# Designing a minibinder against TsaE

The target is the tRNA threonylcarbamoyladenosine biosynthesis protein TsaE from an Actinomycetes bacterium.

Target sequence: MQIEILSISPGHTSKIGMMLSKVIAGGDILLFSGELGGGKTTFISGLARGLKVRDDISSPSFTILNEYKAGKLKLVHIDFYRLDGIDEFENIGIDEYIYDNSNIVCIEWGEKVRDFIDRDHLILDFKYQIDDDGINKRKIVFSSSSPYWDDKLKKLKEIMGKEQDTF

Starting binder, 81 residues: QSEKEEQLQEIFVEADKEIYKLESEAYREFNEAAKEAAKENGPDEVSEEEYDILFDRAFDAFEEREDAMVKEYLKSLKKLQ

Structure prediction before any mutation:
Amino acid sequence: MQIEILSISPGHTSKIGMMLSKVIAGGDILLFSGELGGGKTTFISGLARGLKVRDDISSPSFTILNEYKAGKLKLVHIDFYRLDGIDEFENIGIDEYIYDNSNIVCIEWGEKVRDFIDRDHLILDFKYQIDDDGINKRKIVFSSSSPYWDDKLKKLKEIMGKEQDTF
Amino acid sequence: QSEKEEQLQEIFVEADKEIYKLESEAYREFNEAAKEAAKENGPDEVSEEEYDILFDRAFDAFEEREDAMVKEYLKSLKKLQ
Repeated sequence: MQIEILSISPGHTSKIGMMLSKVIAGGDILLFSGELGGGKTTFISGLARGLKVRDDISSPSFTILNEYKAGKLKLVHIDFYRLDGIDEFENIGIDEYIYDNSNIVCIEWGEKVRDFIDRDHLILDFKYQIDDDGINKRKIVFSSSSPYWDDKLKKLKEIMGKEQDTF
Repeated sequence: QSEKEEQLQEIFVEADKEIYKLESEAYREFNEAAKEAAKENGPDEVSEEEYDILFDRAFDAFEEREDAMVKEYLKSLKKLQ
């Protein structure tokens, strides 16, 4: 299943992330792709706000991995921008994070490691779009290949409330 | 076409940084409120429910500022048209 949501601003991107948090559970894995500056970290900050993470989110491009407490769960934010796939996947011990059901794992530049993840995951692709009126928008493409995520995406669409915003 | 797209992306990136900064300010407000509540009630007396209330309160102000930033962002885009 695939859905597309248009974001008209950075604040809208953050709110979409917060709305996704309402269907997120421990053990969930999110892979983010798309251009640098496309809103991935802003989305993750909104997601963290919805989970009531107590500390602000900073991009882990230099630290590679940050962990944030969210009640009984942990938000694990990983950025593969500077990393080269499987050797660093294993060196970081990402398996331990993705198989721990107390974790919600968000991986920026997740396409670099997608083939090494055996578990169900959501793919979020951030695309740049300019409409005919010249307004800059972001298109976030949510892609699922499992009944688990198909059900969650249907719930997300219901929470978003409006079919007319998704051509 | 691609020059216009690059200019619009630069505006989005700058607005994105400002939204992130405003969100960090809300986290600081929450942390100060949480420290004050722990100080008045004693260590370990602030419930998870009370932390949730303080969190929601701190982020109400962020949401108002975010709406204002959305308006300024759209105004900047119209200048490129």

All structures here are computer models, and every binding effect is predicted from them rather than measured.

## The binder's two helices

Round 1. Would Y27A/E66L be a stronger or a weaker candidate for binding?

Result: Weaker, the prediction says. The substitutions remove an aromatic ring from the binder's first helix and a charge from its second. Neither version docks convincingly, so contacts cannot explain the decline. The starting design remains the reference.

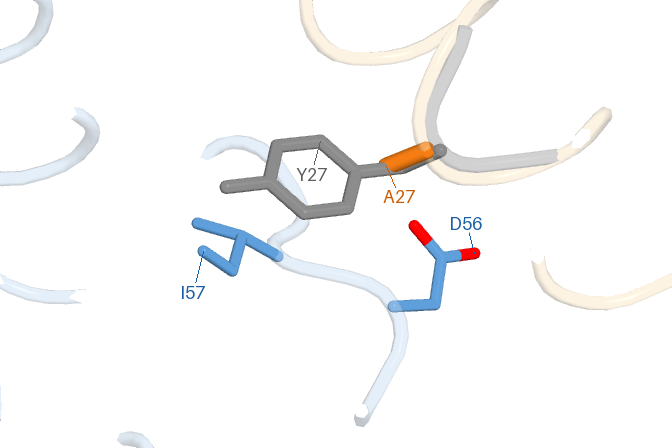
Y27A near target D56 and I57, with the old side chain gray, the new one orange and target residues blue. Each close-up shows one of several predicted models, with close polar atoms joined by dashes; the text counts only contacts that most of the models share.

Round 2. Does Q9Y bind more tightly or more loosely than the reference?

Result: Neither; it is predicted to bind about as well. With glutamine or tyrosine at this first-helix position, the binder's placement stays uncertain. Q9 is retained.

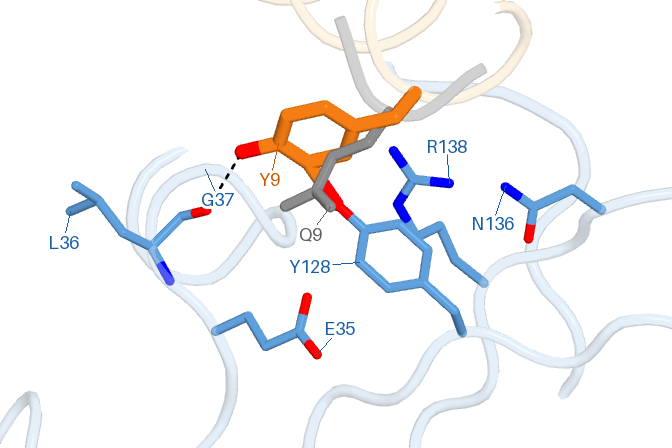
Q9Y with target residues including E35, L36 and R138.

Round 3. Should L77A be considered a gain-of-binding variant?

Result: No, predicted binding is neutral. The alanine, near the end of the second helix, makes no consistent contact with the target, and the reference has no reliable pose for comparison. L77 stays.

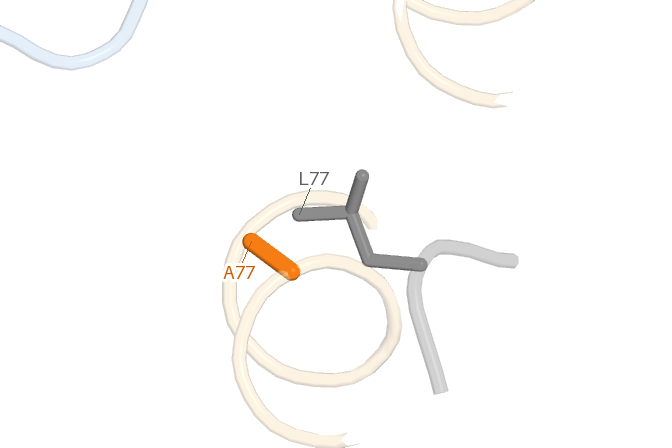
L77A, with no target residue close enough to be drawn.

Round 4. If you tried D56S in the binder, what would you anticipate?

Result: A predicted decline. The second helix loses a negative charge, but neither version has a dependable pose to show why that matters. The binder keeps D56.

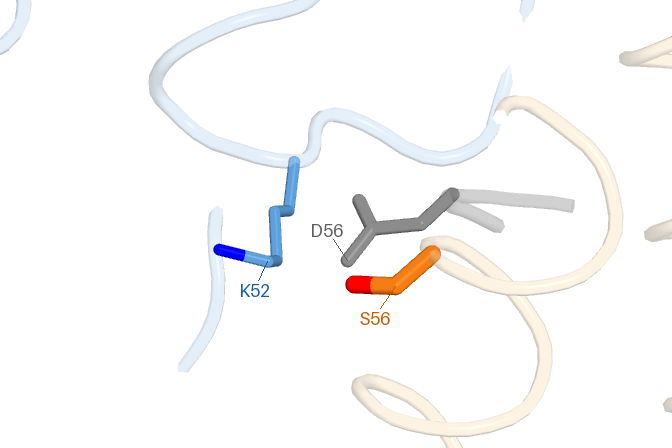
D56S beside target K52.

## The first helix, opposite T42 and P10

Round 5. Would Y20H make a stronger or a weaker candidate?

Result: Far stronger, by prediction. With tyrosine here, the binder has no settled placement. With histidine it docks, and H20 hydrogen-bonds to target T42 while resting against T42 and S58. The smaller ring, whose nitrogens can donate or accept hydrogen bonds, probably suits these small hydroxyl-bearing residues better. Y20H becomes the reference.

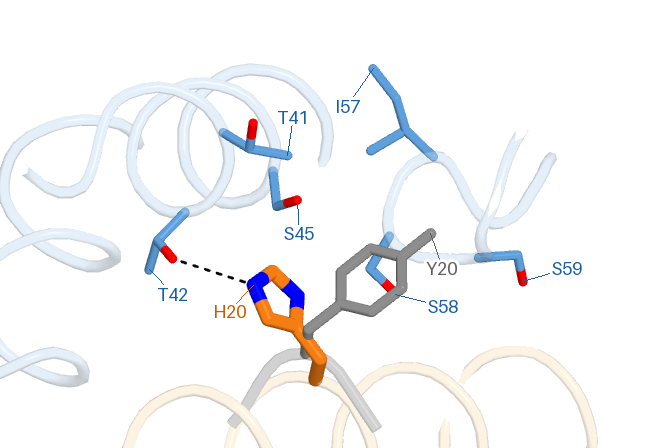
Y20H among target residues including T42, S45 and S58.

Round 6. Is the hold on the target tighter or looser with A15R?

Result: Much looser in the model. Binder A15 sits against target P10, and with arginine the binder no longer docks reliably. A long, charged side chain likely cannot fit where a methyl group meets the proline ring. A15 stays.

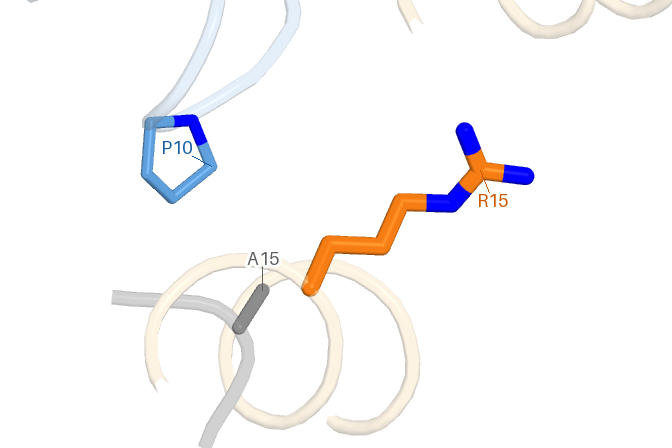
A15R next to target P10.

## The target's R49 and the loop beyond it

Round 7. Does N31F count as a gain of binding?

Result: No, it is predicted to lose binding. N31, on the binder's first helix, only grazes target R54. Phenylalanine lies against that arginine, and binder Y27 gains a hydrogen bond to the backbone of target D55. These added contacts do not explain the loss, and N31 is retained.

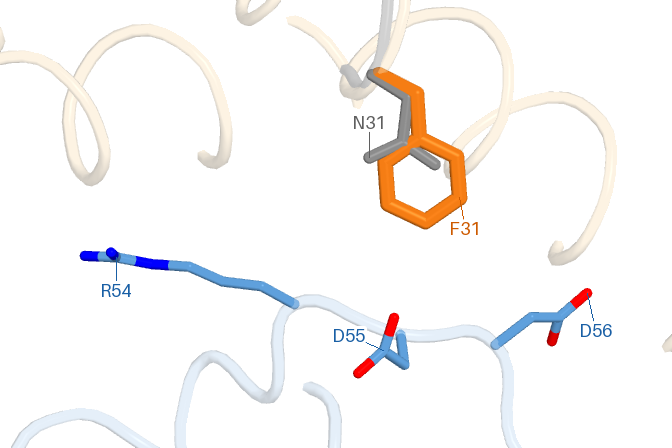
N31F by target R54, D55 and D56.

Round 8. What would you expect from F55Y/F59Q?

Result: A steep predicted decline. Both phenylalanines, on the binder's second helix, lean on target R49, and F55 also meets K52. The variant loses its defined pose. Aromatic rings can cover the long stems of arginine and lysine, so losing the ring at 59 may hurt, but the added hydroxyl at 55 could too. Neither substitution is kept.

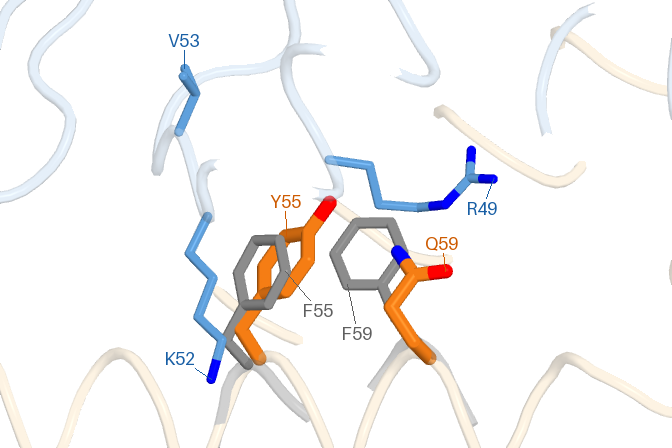
F55Y/F59Q around target R49, K52 and V53.

Round 9. Is F30W a stronger or a weaker candidate?

Result: Weaker, according to the model. Binder F30 touches target R54, while tryptophan spreads across K52, V53 and R54. Meanwhile, binder Y27 loses its hydrogen bond to the target's V53 backbone. The larger ring may disturb the fit along this loop. F30 stays.

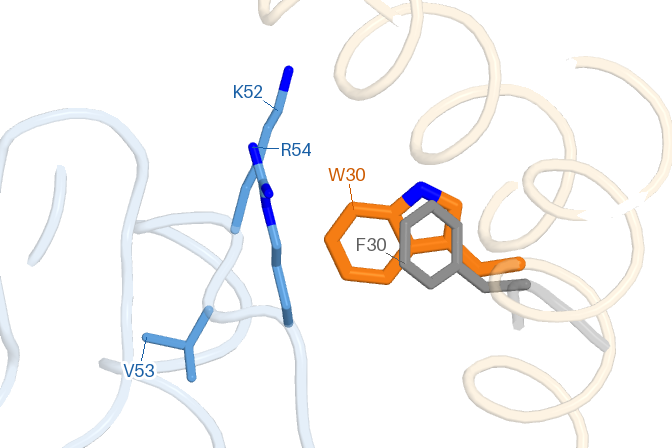
F30W against target K52, V53 and R54.

## The second helix, opposite G11 and R49

Round 10. Does V70I bind more tightly or more loosely?

Result: More tightly than the reference, as modelled. Binder V70 contacts target G11, and isoleucine keeps that contact while reaching H12 and F167. Glycine leaves room on the target's helix, which one extra carbon plausibly helps fill. V70I is carried forward.

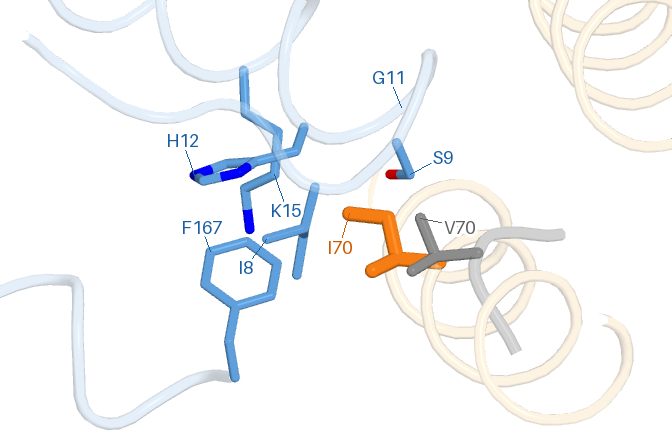
V70I among target residues including G11, H12 and F167.

Round 11. Is F55H/E66N a gain-of-binding variant?

Result: Yes, it gains predicted binding. Binder H55 keeps phenylalanine's contacts with target R49 and K52 and adds a hydrogen bond to the V53 backbone, while binder Y27 loses its own bond to that backbone.

Binder E66 hydrogen-bonds to target S14, touches K15 and forms a salt bridge with R49. N66 instead nestles against target G11 and bonds to its backbone, and binder E63 takes up a salt bridge with R49. Compact polar side chains appear to suit these exposed backbone groups, though neither substitution can be credited alone. Both join the reference.

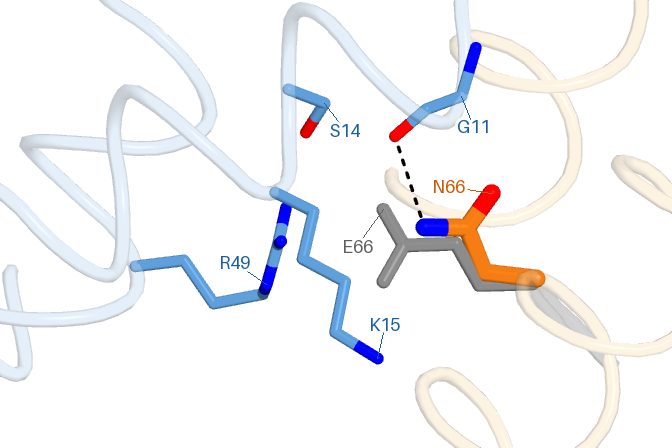
E66N with target G11, S14, K15 and R49.

## Across the length of the interface

Round 12. What would you anticipate from L8V/F59Y?

Result: A decline in computed binding. Shortening binder L8 to valine shifts its contact from target I135 to N136, exchanging a hydrophobic partner for a polar one. Binder Y59 keeps the contact with target R49 and adds M18. Binder E23 also no longer lies near the like-charged target D56, which ought to help. Either substitution could account for the decline, and both are dropped.

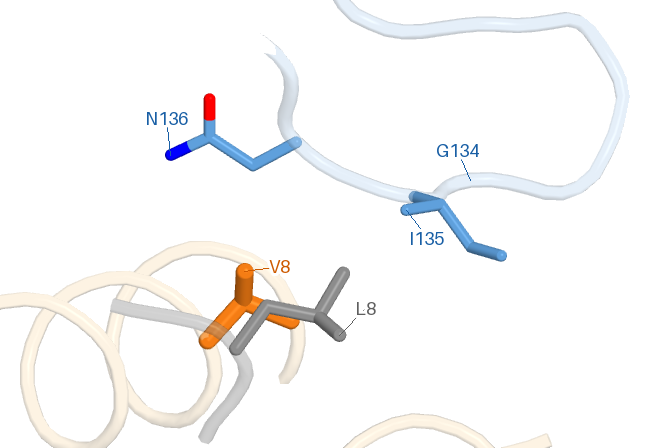
L8V near target G134, I135 and N136.

Round 13. Would F12E/Y27F be stronger or weaker?

Result: Much weaker in the prediction. Binder F12 rests on target P10 and R138, and binder Y27 lies along target R54, D55 and D56. The variant has no trustworthy pose. Replacing a ring with a charge against proline seems the harsher change, but Y27's missing hydroxyl may also matter. The reference stands.

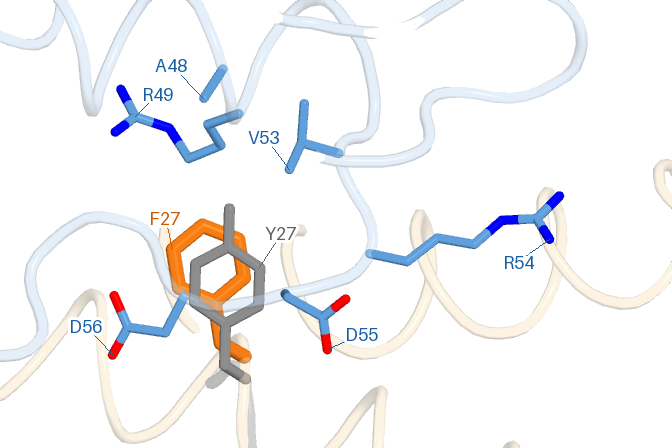
Y27F with target residues including R54, D55 and D56.

Round 14. Does D16Y/E23N bind more tightly or more loosely?

Result: It is expected to bind far more loosely. In the reference, binder D16 touches target P10 and hydrogen-bonds to T42, while binder E23 forms a salt bridge with R49 despite the nearby target D56. The variant docks differently: Y16 meets target L36 and Y81 and hydrogen-bonds to D79, and N23 touches T41. At least one of the acids probably helps hold the original arrangement. Both stay.

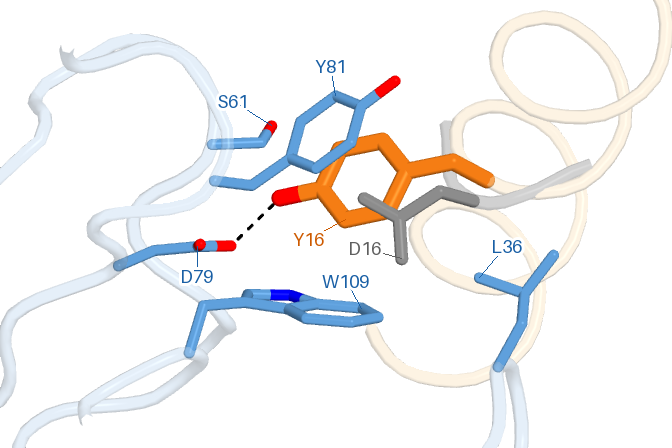
D16Y with target residues including L36, D79 and Y81.

Round 15. Should F62M/L77R be considered a gain of binding?

Result: No, the predicted loss is large. Binder F62 lies against target R49, and binder L77 against I135. The variant shifts to another pose, with M62 on target P10 and R77 forming a salt bridge with E35. The new pairing apparently cannot make up for the original packing, although the substitutions' separate effects are unknown. Neither is adopted.

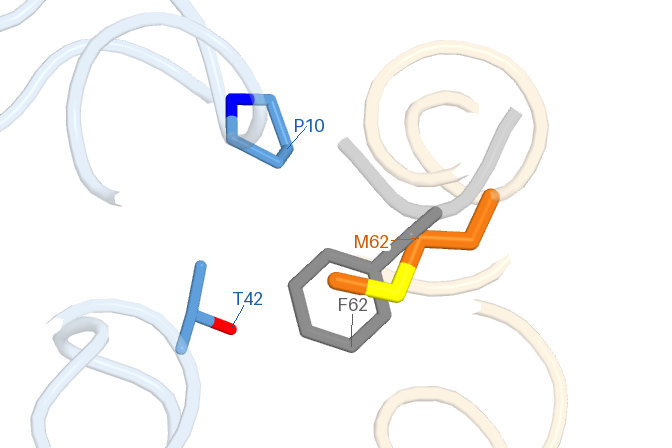
F62M near target P10 and T42.

Round 16. If you tried L8R/Y73E, what would you expect?

Result: Essentially no predicted change. Binder position 8 moves from target I135 to G134. Binder Y73 covers target I8, S9 and P10, whereas E73 touches I8 and hydrogen-bonds to S9. Elsewhere, binder I70 gains contact with target K15, and binder K71 and L74 with F167. The gains may offset the lost packing. The reference is unchanged.

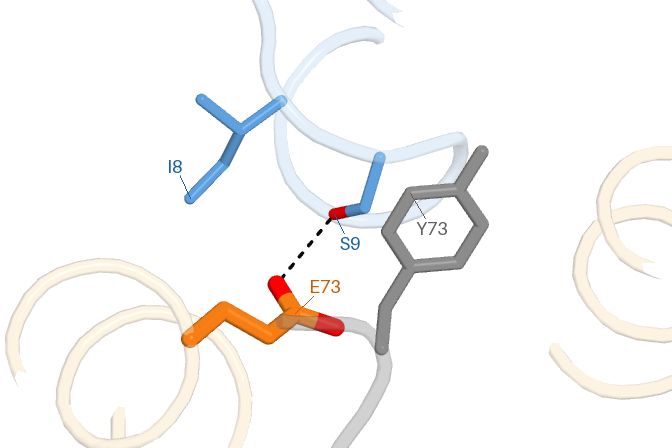
Y73E beside target I8 and S9.

## The whole interface

The best design is the reference from round 11, carrying Y20H/F55H/E66N/V70I. It has a confidently modelled interface and is predicted to bind far better than the start.

Final sequence: QSEKEEQLQEIFVEADKEIHKLESEAYREFNEAAKEAAKENGPDEVSEEEYDILHDRAFDAFEERNDAMIKEYLKSLKKLQ

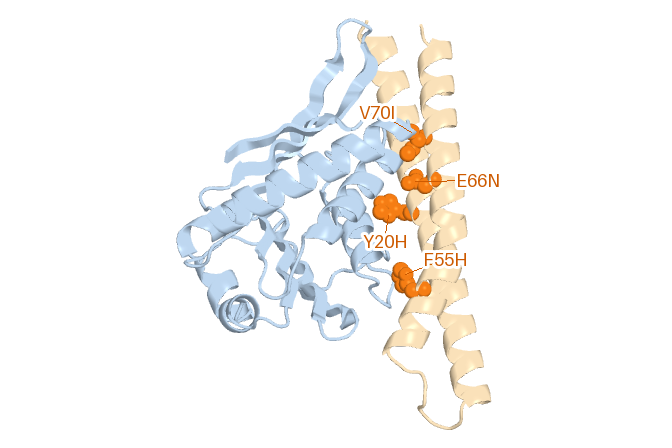
The final complex, with the target pale blue, the binder pale orange and side chains that differ from the start as orange spheres.

What does this target want? The predictions favor histidine at binder position 20, hydrogen-bonded to target T42 with D16 alongside. Around target P10 and G11, they favor a close fit: small alanine at 15 and isoleucine at 70, each preferred in a single substitution. The best design adds aromatic F12 and a backbone hydrogen bond from N66, supported only by paired substitutions.

At target R49 and the following loop, the favored design combines rings with acids. Binder H55, F59 and F62 cover R49, while E23 and E63 pair with its charge. Binder Y27, F30 and Y51 meet target R54, and binder E48, D56 and D67 form salt bridges with target R54, K52 and K15, respectively. Most of these roles come from the modelled structure and are not tested individually. Binder L8 and L77 contact target I135, though positions 8 and 73 tolerate charged residues when changed together.

The predictions argue against arginine at binder position 15, tyrosine at 20 and bulkier aromatic side chains at 30 or 31, even where these add contacts. They also disfavor the pairs that strip the ring from 12, 59 or 62, or the acids from 16 and 23, all of which lose or change the modelled pose.